# Replacements in an antibody Fv against a DUF4326 domain-containing protein

The target was a DUF4326 domain-containing protein.

Target sequence: MPQRIQRRRTKGWRMPEGAVYVGRPTKWGNPFVVGEAYDLRQGDGHMLMEVQSRMDAAACFDWAIHGEYESGEIDGYPVERIRSELAGRDLVCWCPLDQPCHADLLLELANVGDG

Starting Fv, numbered sequentially along each chain: VH: QVQLVQSGAEVKKPGASVKVSCKAFGYNFTFSFVHWVRQAPGQGLEWVGWIFPNNTFPRYAQKFQGRVTMTRDTSISTAYMELSRLRSDDTAVYYCARRRLGTHGKLDSWGQGTMVTVSS VL: DIQMTQSPSSVSASVGDRVTIACQASQYIYDYLNWYQQRPGKAPQLLIYAANRLQSGVPSRFSGSGSGTDFTLTINSLQPEDFATYYCQQRYRGPWTFGGGTKLEIK

The two are predicted to dock like this:
């Protein structure tokens, strides 16, 4: 089963073959940055979301990719593209494995069982 | 062991407010969403809303917008749902439920439910 | 909002029977569908997620199938403890919505 792998700075660490790095600045990176604020729009209203933690960033990514608000950061992230490019592949990110990461959502979306 | 324990049953008159609590055990409260789902007697499940993991930024179903407020106090691992301007058709069991990221959106743990009865 | 329509609203069956419950989404939701079981007087419990994946601890007589807009929950060899109400729920787009439920009654 595809897994999330933590990228390391240790000598000798190498990207596993077939794995995809999904951190910034790649197109798979989470556009929601800890310490930044985003204007989230829904219909005629909006709210200012201050991203204060890694969990906030991951939750915003989850929220955006499921179309819960109108935003330019991740508009129209097609499930088809996630599946075609990421299905069956381990995903690499800097996030510790015991911490929330947008890569967990990418794994979920890419590998949903279409038997 | 993961557990969600809700406050006890409430009886209210029309026009009043009710606040239901949901205390979490056995997991990192700040790494999960809390959803609220209600069920009127003899009826199906109805999603009320959810609250963000680390802050008080909730999302509500449109029919409850303006009458419901969801909050959380992370220092005591407790989520709250307050429903105002109660009417008799708000009579229901109110459940809280946990959702974790990256687990296919499943509501994998539910509280025992809190009966709210609105009678004149 | 994505509307979820379940059918039938109730079904009567005998122990040992095979029962099939349908759920239809008003929009394409891929396989982002979960099934819950609710026994009388109890909170709902997760049964199946991602349309066809069995939650840990759920008996193998339960299975799910479908994708897109049409989904099915099947119970093979019905047992007395399966007397409950079953709900589908979409998680593709907010707000997250439930089907109206199917009550399974044992003859």
């Amino acid at each position: 089963m595809p897994q999330r792998i933590q990228r390391r700075r240790t000598k000798g660490w190498r990207m596993p073959e077939g794995a995809v790095y999904v951190g910034r600045p790649t197109k798979w990176g989470n556009p929601f940055v800890v310490g930044e604020a985003y204007d989230l729009r829904q219909g005629d209203g909006h709210m200012l979301m201050e991203v204060q933690s890694r969990m906030d960033a991951a939750a915003c990514f989850d929220w955006a990719i499921h179309g819960e608000y109108e935003s330019g950061e991740i508009d129209g992230y097609p499930v088809e593209r996630i599946r075609s490019e990421l299905a069956g592949r381990d995903l690499v990110c800097w996030c510790p494995l015991d911490q929330p990461c947008h890569a967990d959502l990418l794994l979920e979306l890419a590998n949903v069982g279409d038997g | 062991q993961v557990q969600l324990v809700q406050s006890g049953a409430e009886v209210k008159k029309p026009g009043a407010s009710v606040k239901v609590s949901c205390k979490a055990f056995g997991y990192n409260f700040t790494f999960s969403f809390v959803h609220w789902v209600r069920q009127a007697p003899g009826q199906g499940l109805e999603w009320v809303g959810w609250i963000f993991p680390n802050n008080t930024f909730p999302r509500y179903a449109q029919k409850f917008q303006g009458r419901v407020t969801m909050t959380r106090d992370t220092s005591i691992s407790t989520a709250y749902m307050e429903l105002s301007r109660l009417r008799s058709d708000d009579t229901a069991v109110y459940y809280c439920a946990r959702r974790r990221l990256g687990t296919h959106g499943k509501l994998d743990s539910w509280g025992q439910g809190t009966m709210v009865t609105v009678s004149s | 909002d994505i509307q979820m329509t379940q059918s039938p609203s109730s079904v009567s069956a005998s122990v040992g029977d095979r029962v099939t419950i349908a759920c239809q989404a008003s929009q394409y939701i891929y396989d982002y569908l979960n099934w819950y079981q609710q026994r009388p007087g109890k909170a709902p419990q997760l049964l199946i997620y991602a349309a066809n994946r069995l939650q840990s601890g759920v008996p193998s007589r339960f299975s799910g199938s479908g994708s897109g807009t049409d989904f099915t929950l099947t119970i093979n060899s019905l047992q007395p403890e399966d007397f409950a109400t079953y709900y589908c729920q979409q998680r593709y787009r907010g707000p997250w919505t439930f089907g109206g439920g199917t009550k399974l009654e044992i003859k």

All structures and binding outcomes were computed, so experiments might show something different.

## Candidate 1

Heavy-chain p.Gly102Leu gave a gain in predicted affinity and was kept. The starting Fv could not be placed reliably on the target. The new CDR-H3 leucine rested against target Ala58, Pro100, Asp104 and Leu105, while its backbone hydrogen-bonded to Asp62. It probably supplied a hydrophobic anchor that glycine could not.

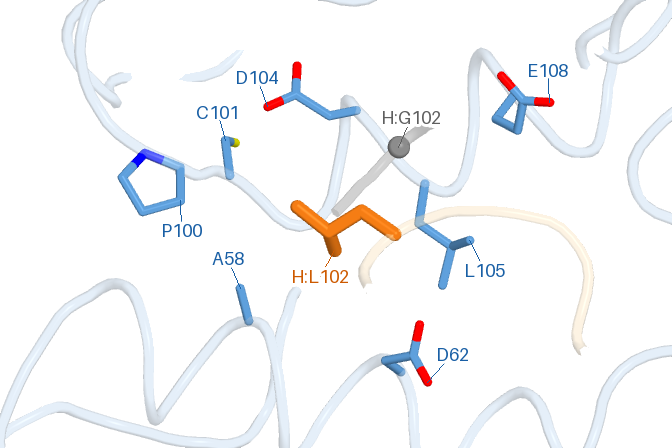
Heavy-chain p.Gly102Leu (old residue gray, new orange) with target Ala58, Asp62, Pro100 and Leu105 (blue). The close-ups each come from a single predicted structure, whose polar contacts are dashed; the text counts only contacts that most of the models share.

## Candidate 2

With heavy-chain p.Phe52Tyr and light-chain p.Arg93Asn, binding was expected to be weaker than for the best design so far. Tyr52 gained a hydrogen bond to target Asp56 but lost contact with Met55, and Asn93 gave up a salt bridge to target Glu70. Either loss could have mattered, and both replacements were dropped.

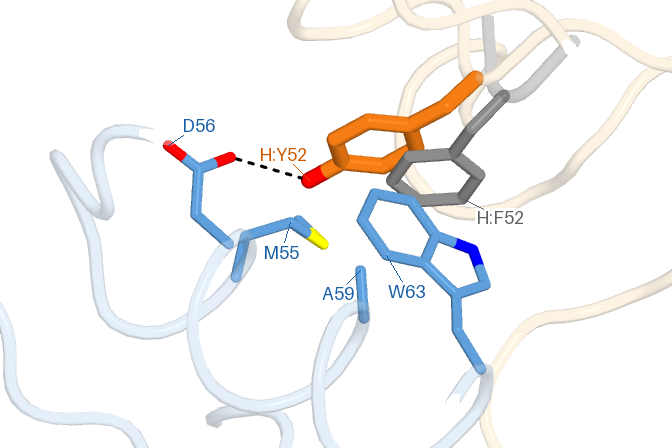
Heavy-chain p.Phe52Tyr with target Met55, Asp56, Ala59 and Trp63.

## Candidate 3

The candidate with light-chain p.Asp31Arg and p.Tyr92Leu was predicted to perform on par with the best design so far and was not kept. Arg31 reached target Val112 and Gly113, while position 92 remained peripheral. The pose shifted, and heavy-chain Arg99 lost its salt bridge to target Glu68, perhaps offsetting the new contacts.

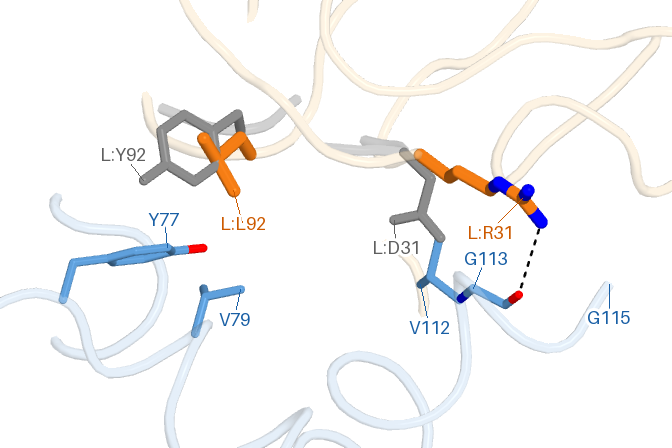
Light-chain p.Asp31Arg and p.Tyr92Leu with target Val79, Val112 and Gly113, the old binder overlaid on the new pose.

## Candidate 4

Heavy-chain p.Phe57Met with light-chain p.Arg53Val, p.Tyr92Phe and p.Arg93Lys was a large gain for modelled binding, and all four were carried forward. Met57 retained contact with target Met47 and Met49 and added Trp63. Val53 met target Gly113 and removed a positive charge near Arg83. Phe92 stayed peripheral, and Lys93 preserved the salt bridge to target Glu70. Reduced repulsion and better packing were plausible causes, but neither was isolated.

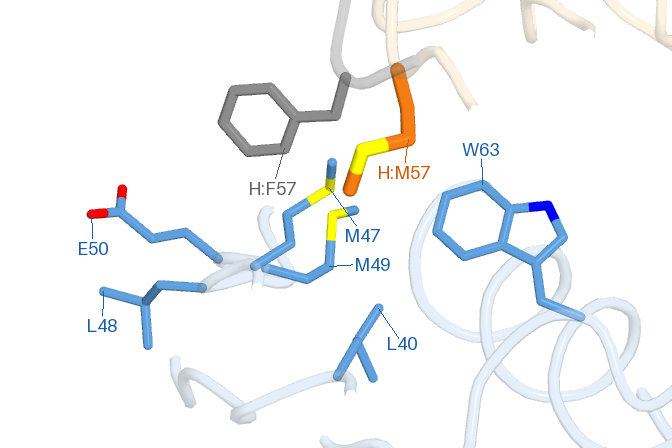
Heavy-chain p.Phe57Met with target Met47, Met49 and Trp63.

## Candidate 5

When heavy-chain p.Leu101Phe and light-chain p.Arg91Glu and p.Gly94Glu were made, the Fv was predicted to bind far worse, and they were discarded. No reliable pose remained. Previously, Leu101 had lain against target Met55, Ala59 and Asp62, Arg91 had hydrogen-bonded to target His66, and Gly94 had bonded to the backbone of target Gly67. A bulkier ring, or two acids facing an already acidic surface, may have been responsible.

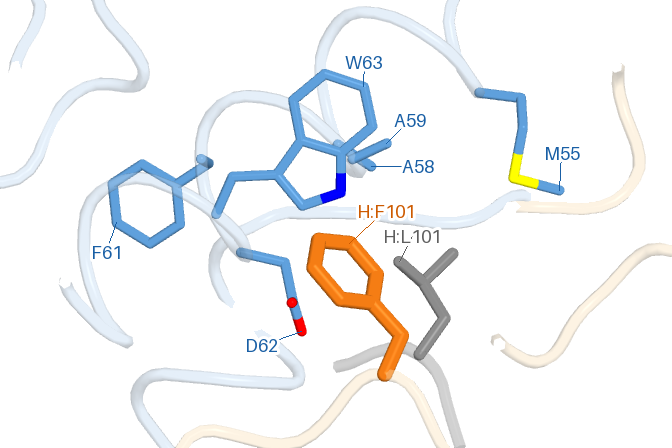
Heavy-chain p.Leu101Phe overlaid on the earlier pose, with target Met55, Ala59 and Asp62.

## Candidate 6

For the Fv carrying heavy-chain p.Phe33Gln and p.His104Lys with light-chain p.Val53Lys, computed association was strongly disfavored relative to the best design so far. The candidate had no dependable pose and was dropped. Phe33 had covered target Asp62 and Trp63, and His104 had engaged target Glu108, Leu109 and Val112. Losing these rings may have hurt, as may restoring a positive charge where Val53 had met target Gly113.

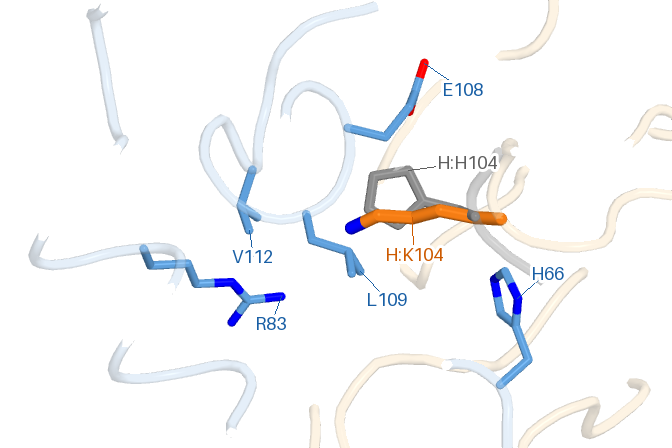
Heavy-chain p.His104Lys with target Glu108, Leu109 and Val112.

## Candidate 7

Heavy-chain p.Pro58Thr with light-chain p.Arg91Tyr raised predicted affinity, and both were kept. Position 58 lost a backbone hydrogen bond to target Tyr69, and Tyr91 only grazed target His66, to which arginine had bonded. These local changes did not explain the gain, although heavy-chain Thr103 formed a new hydrogen bond to target Glu108.

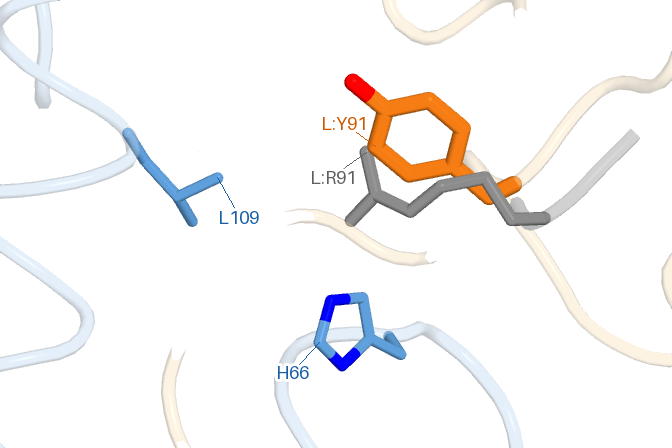
Light-chain p.Arg91Tyr with target His66 and Leu109.

## Candidate 8

With heavy-chain p.Asn54Asp and p.Arg99Lys and light-chain p.Tyr30Ser, binding was expected to be stronger than for the best design so far, and all three were retained. Asp54 stayed against target Met55 but brought a like charge near Asp56. Lys99 preserved the salt bridge to target Asp62, while Ser30 lost contact with target Glu80. The benefit may have been indirect, since heavy-chain Arg59 now met target Tyr69 and light-chain Trp96 hydrogen-bonded to target Glu68.

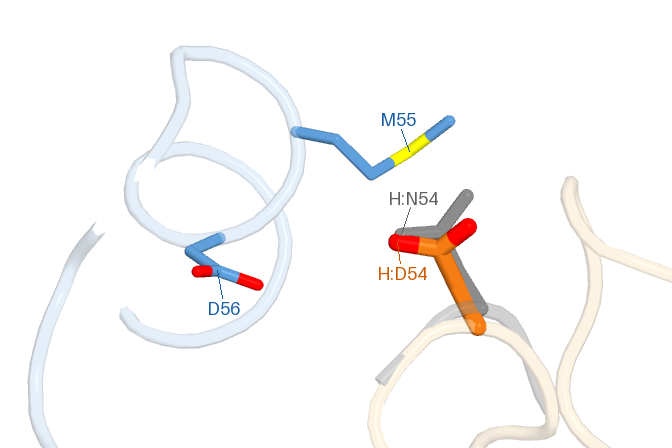
Heavy-chain p.Asn54Asp with target Met55 and Asp56.

## Candidate 9

The candidate with heavy-chain p.Phe33Asn, p.Asn55His, p.Met57Ile and p.Leu102Lys was predicted to perform far worse than the best design so far and was rejected. In a shifted pose, Lys102 formed a salt bridge to target Asp104 but left Ala58, Pro100 and Leu105. Asn33 scarcely reached target Trp63, His55 lost the hydrogen bond to target Asp56, and Ile57 kept methionine's partners. The new ion pair apparently could not make up for the lost contacts.

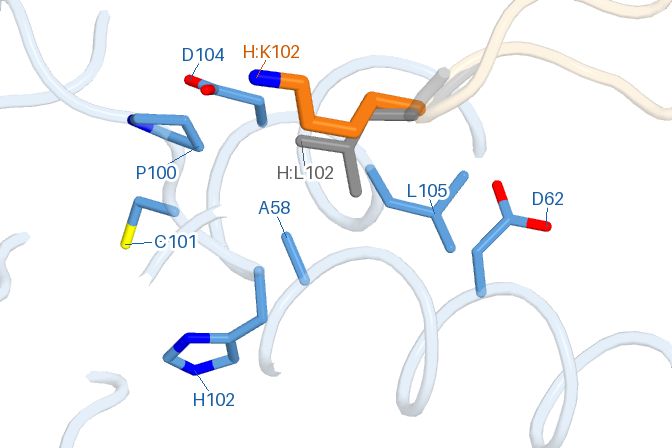
Heavy-chain p.Leu102Lys with target Ala58, Pro100, Asp104 and Leu105.

## Candidate 10

Heavy-chain p.Asn55Asp with light-chain p.Tyr91Phe and p.Lys93Ala was a loss for predicted binding and was not kept. Asp55 turned a hydrogen bond with target Asp56 into a meeting of negative charges, which was probably unfavorable. Phe91 made closer contact with target His66, and position 93 was marginal both before and after.

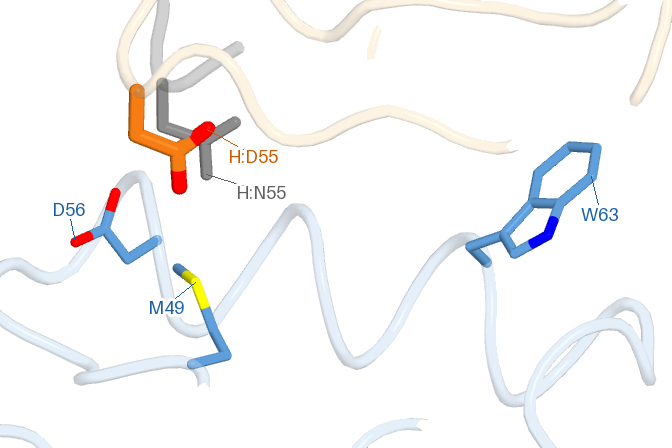
Heavy-chain p.Asn55Asp with target Met49, Asp56 and Trp63.

## Candidate 11

When heavy-chain p.Leu101Gly was made alone, the Fv was predicted to bind far worse, so leucine stayed. Its side chain had fitted against Ala58, Ala59 and Asp62 on a target helix, whereas glycine only brushed Asp62. Lost hydrophobic burial was the likely cause, perhaps compounded by a more flexible loop.

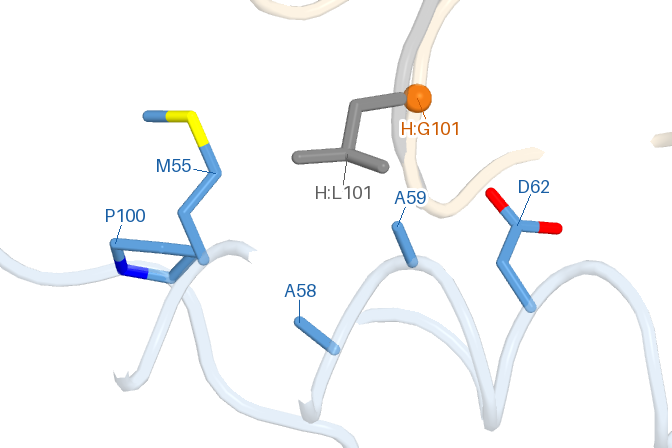
Heavy-chain p.Leu101Gly with target Ala58, Ala59 and Asp62.

## Candidate 12

For the Fv carrying heavy-chain p.Met57Phe and p.Thr103Ser with light-chain p.Ser30Asn and p.Tyr32Trp, modelled association was on par with the best design so far, which remained unchanged. Phe57 kept methionine's partners, and Asn30 hardly reached target Glu80. Trp32 extended its contact from target Leu109 to Ile65, His66 and Val79, but Ser103 traded contacts with target Glu108 for a backbone hydrogen bond to His66. These effects may have cancelled.

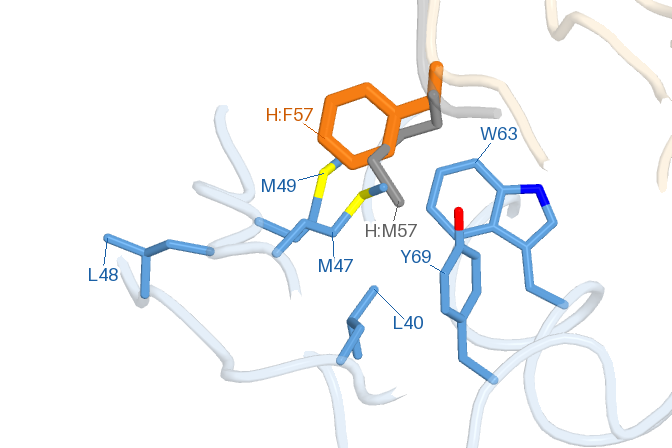
Heavy-chain p.Met57Phe with target Met47, Met49 and Trp63.

## Candidate 13

Heavy-chain p.Thr30Asn with p.Phe33Val lowered predicted affinity, and neither was kept. Position 30 only skimmed target Met55 in either form, whereas Val33 lost the ring's contacts with target Asp62 and Trp63. Valine, though hydrophobic, was probably too short to reach them.

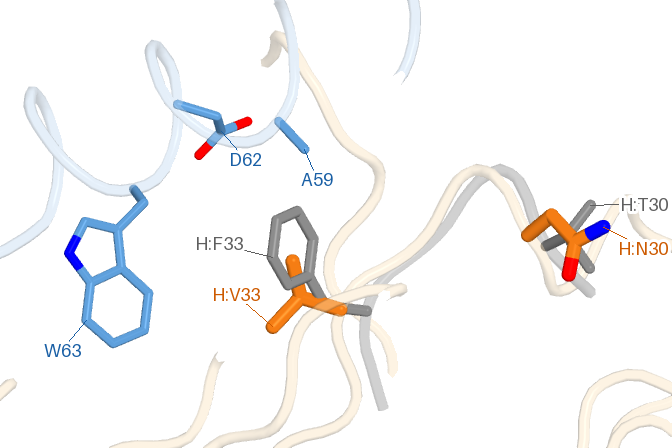
Heavy-chain p.Phe33Val and p.Thr30Asn with target Ala59, Asp62 and Trp63.

## Candidate 14

With heavy-chain p.Asp54Glu and p.Leu101Asp, binding was expected to be far weaker than for the best design so far. No credible pose emerged, and both were discarded. Glu54 lengthened an acid already close to target Asp56. Asp101 introduced a charge where leucine had covered target Ala58, Ala59 and Asp62, plausibly incurring both desolvation and repulsion.

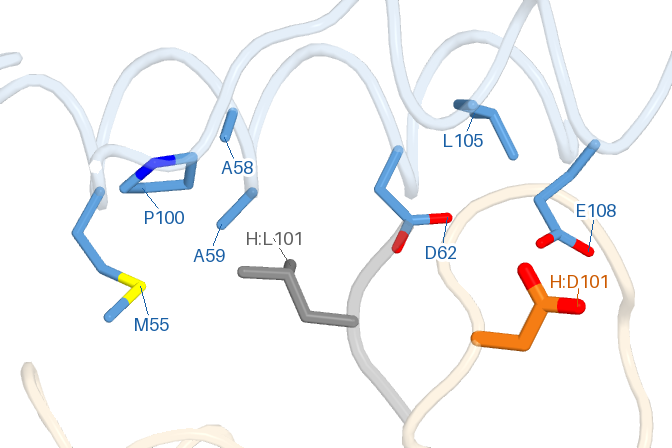
Heavy-chain p.Leu101Asp overlaid on the earlier pose, with target Ala58, Ala59 and Asp62.

## Candidate 15

Heavy-chain p.His104Thr with light-chain p.Gly94Lys was a loss for computed binding and was dropped. Thr104 still engaged target Glu108 but no longer Leu109. Lys94 lay against target Gly67 without glycine's backbone hydrogen bonds to His66 and Gly67, suggesting that a side chain hindered this close approach.

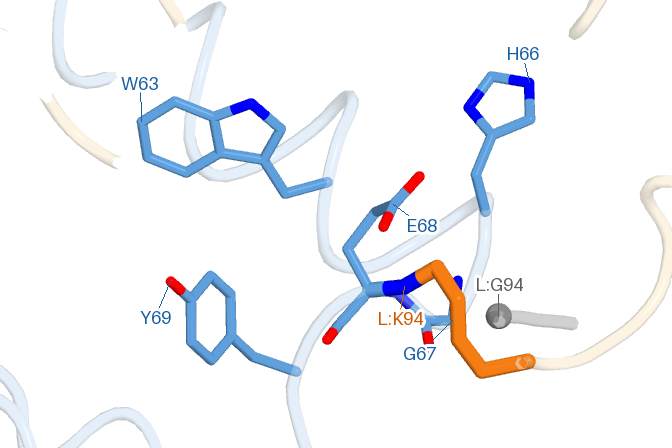
Light-chain p.Gly94Lys with target His66, Gly67 and Glu68.

## Final design and target preferences

Candidate 8 was the best overall, with predicted binding far better than at the start. It carried heavy-chain p.Asn54Asp, p.Phe57Met, p.Pro58Thr, p.Arg99Lys and p.Gly102Leu, and light-chain p.Tyr30Ser, p.Arg53Val, p.Arg91Tyr, p.Tyr92Phe and p.Arg93Lys.

Final sequence: VH: QVQLVQSGAEVKKPGASVKVSCKAFGYNFTFSFVHWVRQAPGQGLEWVGWIFPDNTMTRYAQKFQGRVTMTRDTSISTAYMELSRLRSDDTAVYYCARKRLLTHGKLDSWGQGTMVTVSS VL: DIQMTQSPSSVSASVGDRVTIACQASQYISDYLNWYQQRPGKAPQLLIYAANVLQSGVPSRFSGSGSGTDFTLTINSLQPEDFATYYCQQYFKGPWTFGGGTKLEIK

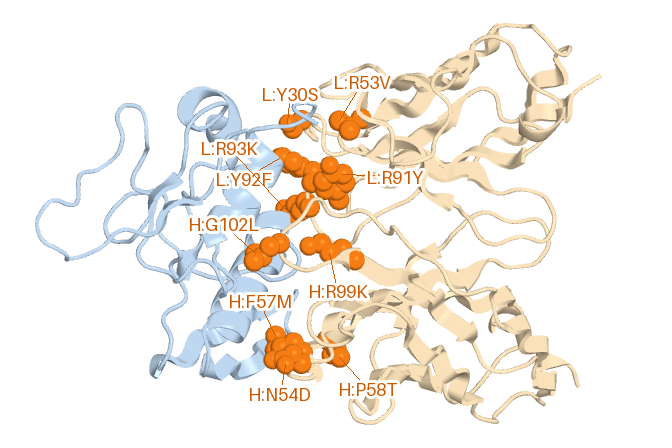
The final complex, with the target pale blue, the Fv pale orange and side chains differing from the start as orange spheres.

The predictions most clearly favored leucines at heavy-chain 101 and 102, covering target Ala58, Ala59, Pro100 and Leu105; each outperformed glycine in a single replacement. Combined replacements gave less direct support for heavy-chain Phe33 against target Trp63 and heavy-chain His104 against target Glu108 and Leu109. At heavy-chain 57, methionine, phenylalanine and isoleucine all reached target Met47 and Met49, suggesting a looser preference for a hydrophobic side chain.

Around this core, the favored design paired heavy-chain Lys99 and Arg59 with target Asp62 and Glu68, and neutral heavy-chain Asn55 and Thr103 with target Asp56 and Glu108. It kept glycine at light-chain 94 for backbone bonding and an uncharged residue at light-chain 53. The predictions disfavored candidates that put charge at either leucine, shrank heavy-chain Phe33 or placed an acid at heavy-chain 55, although aspartate at neighboring position 54 was tolerated.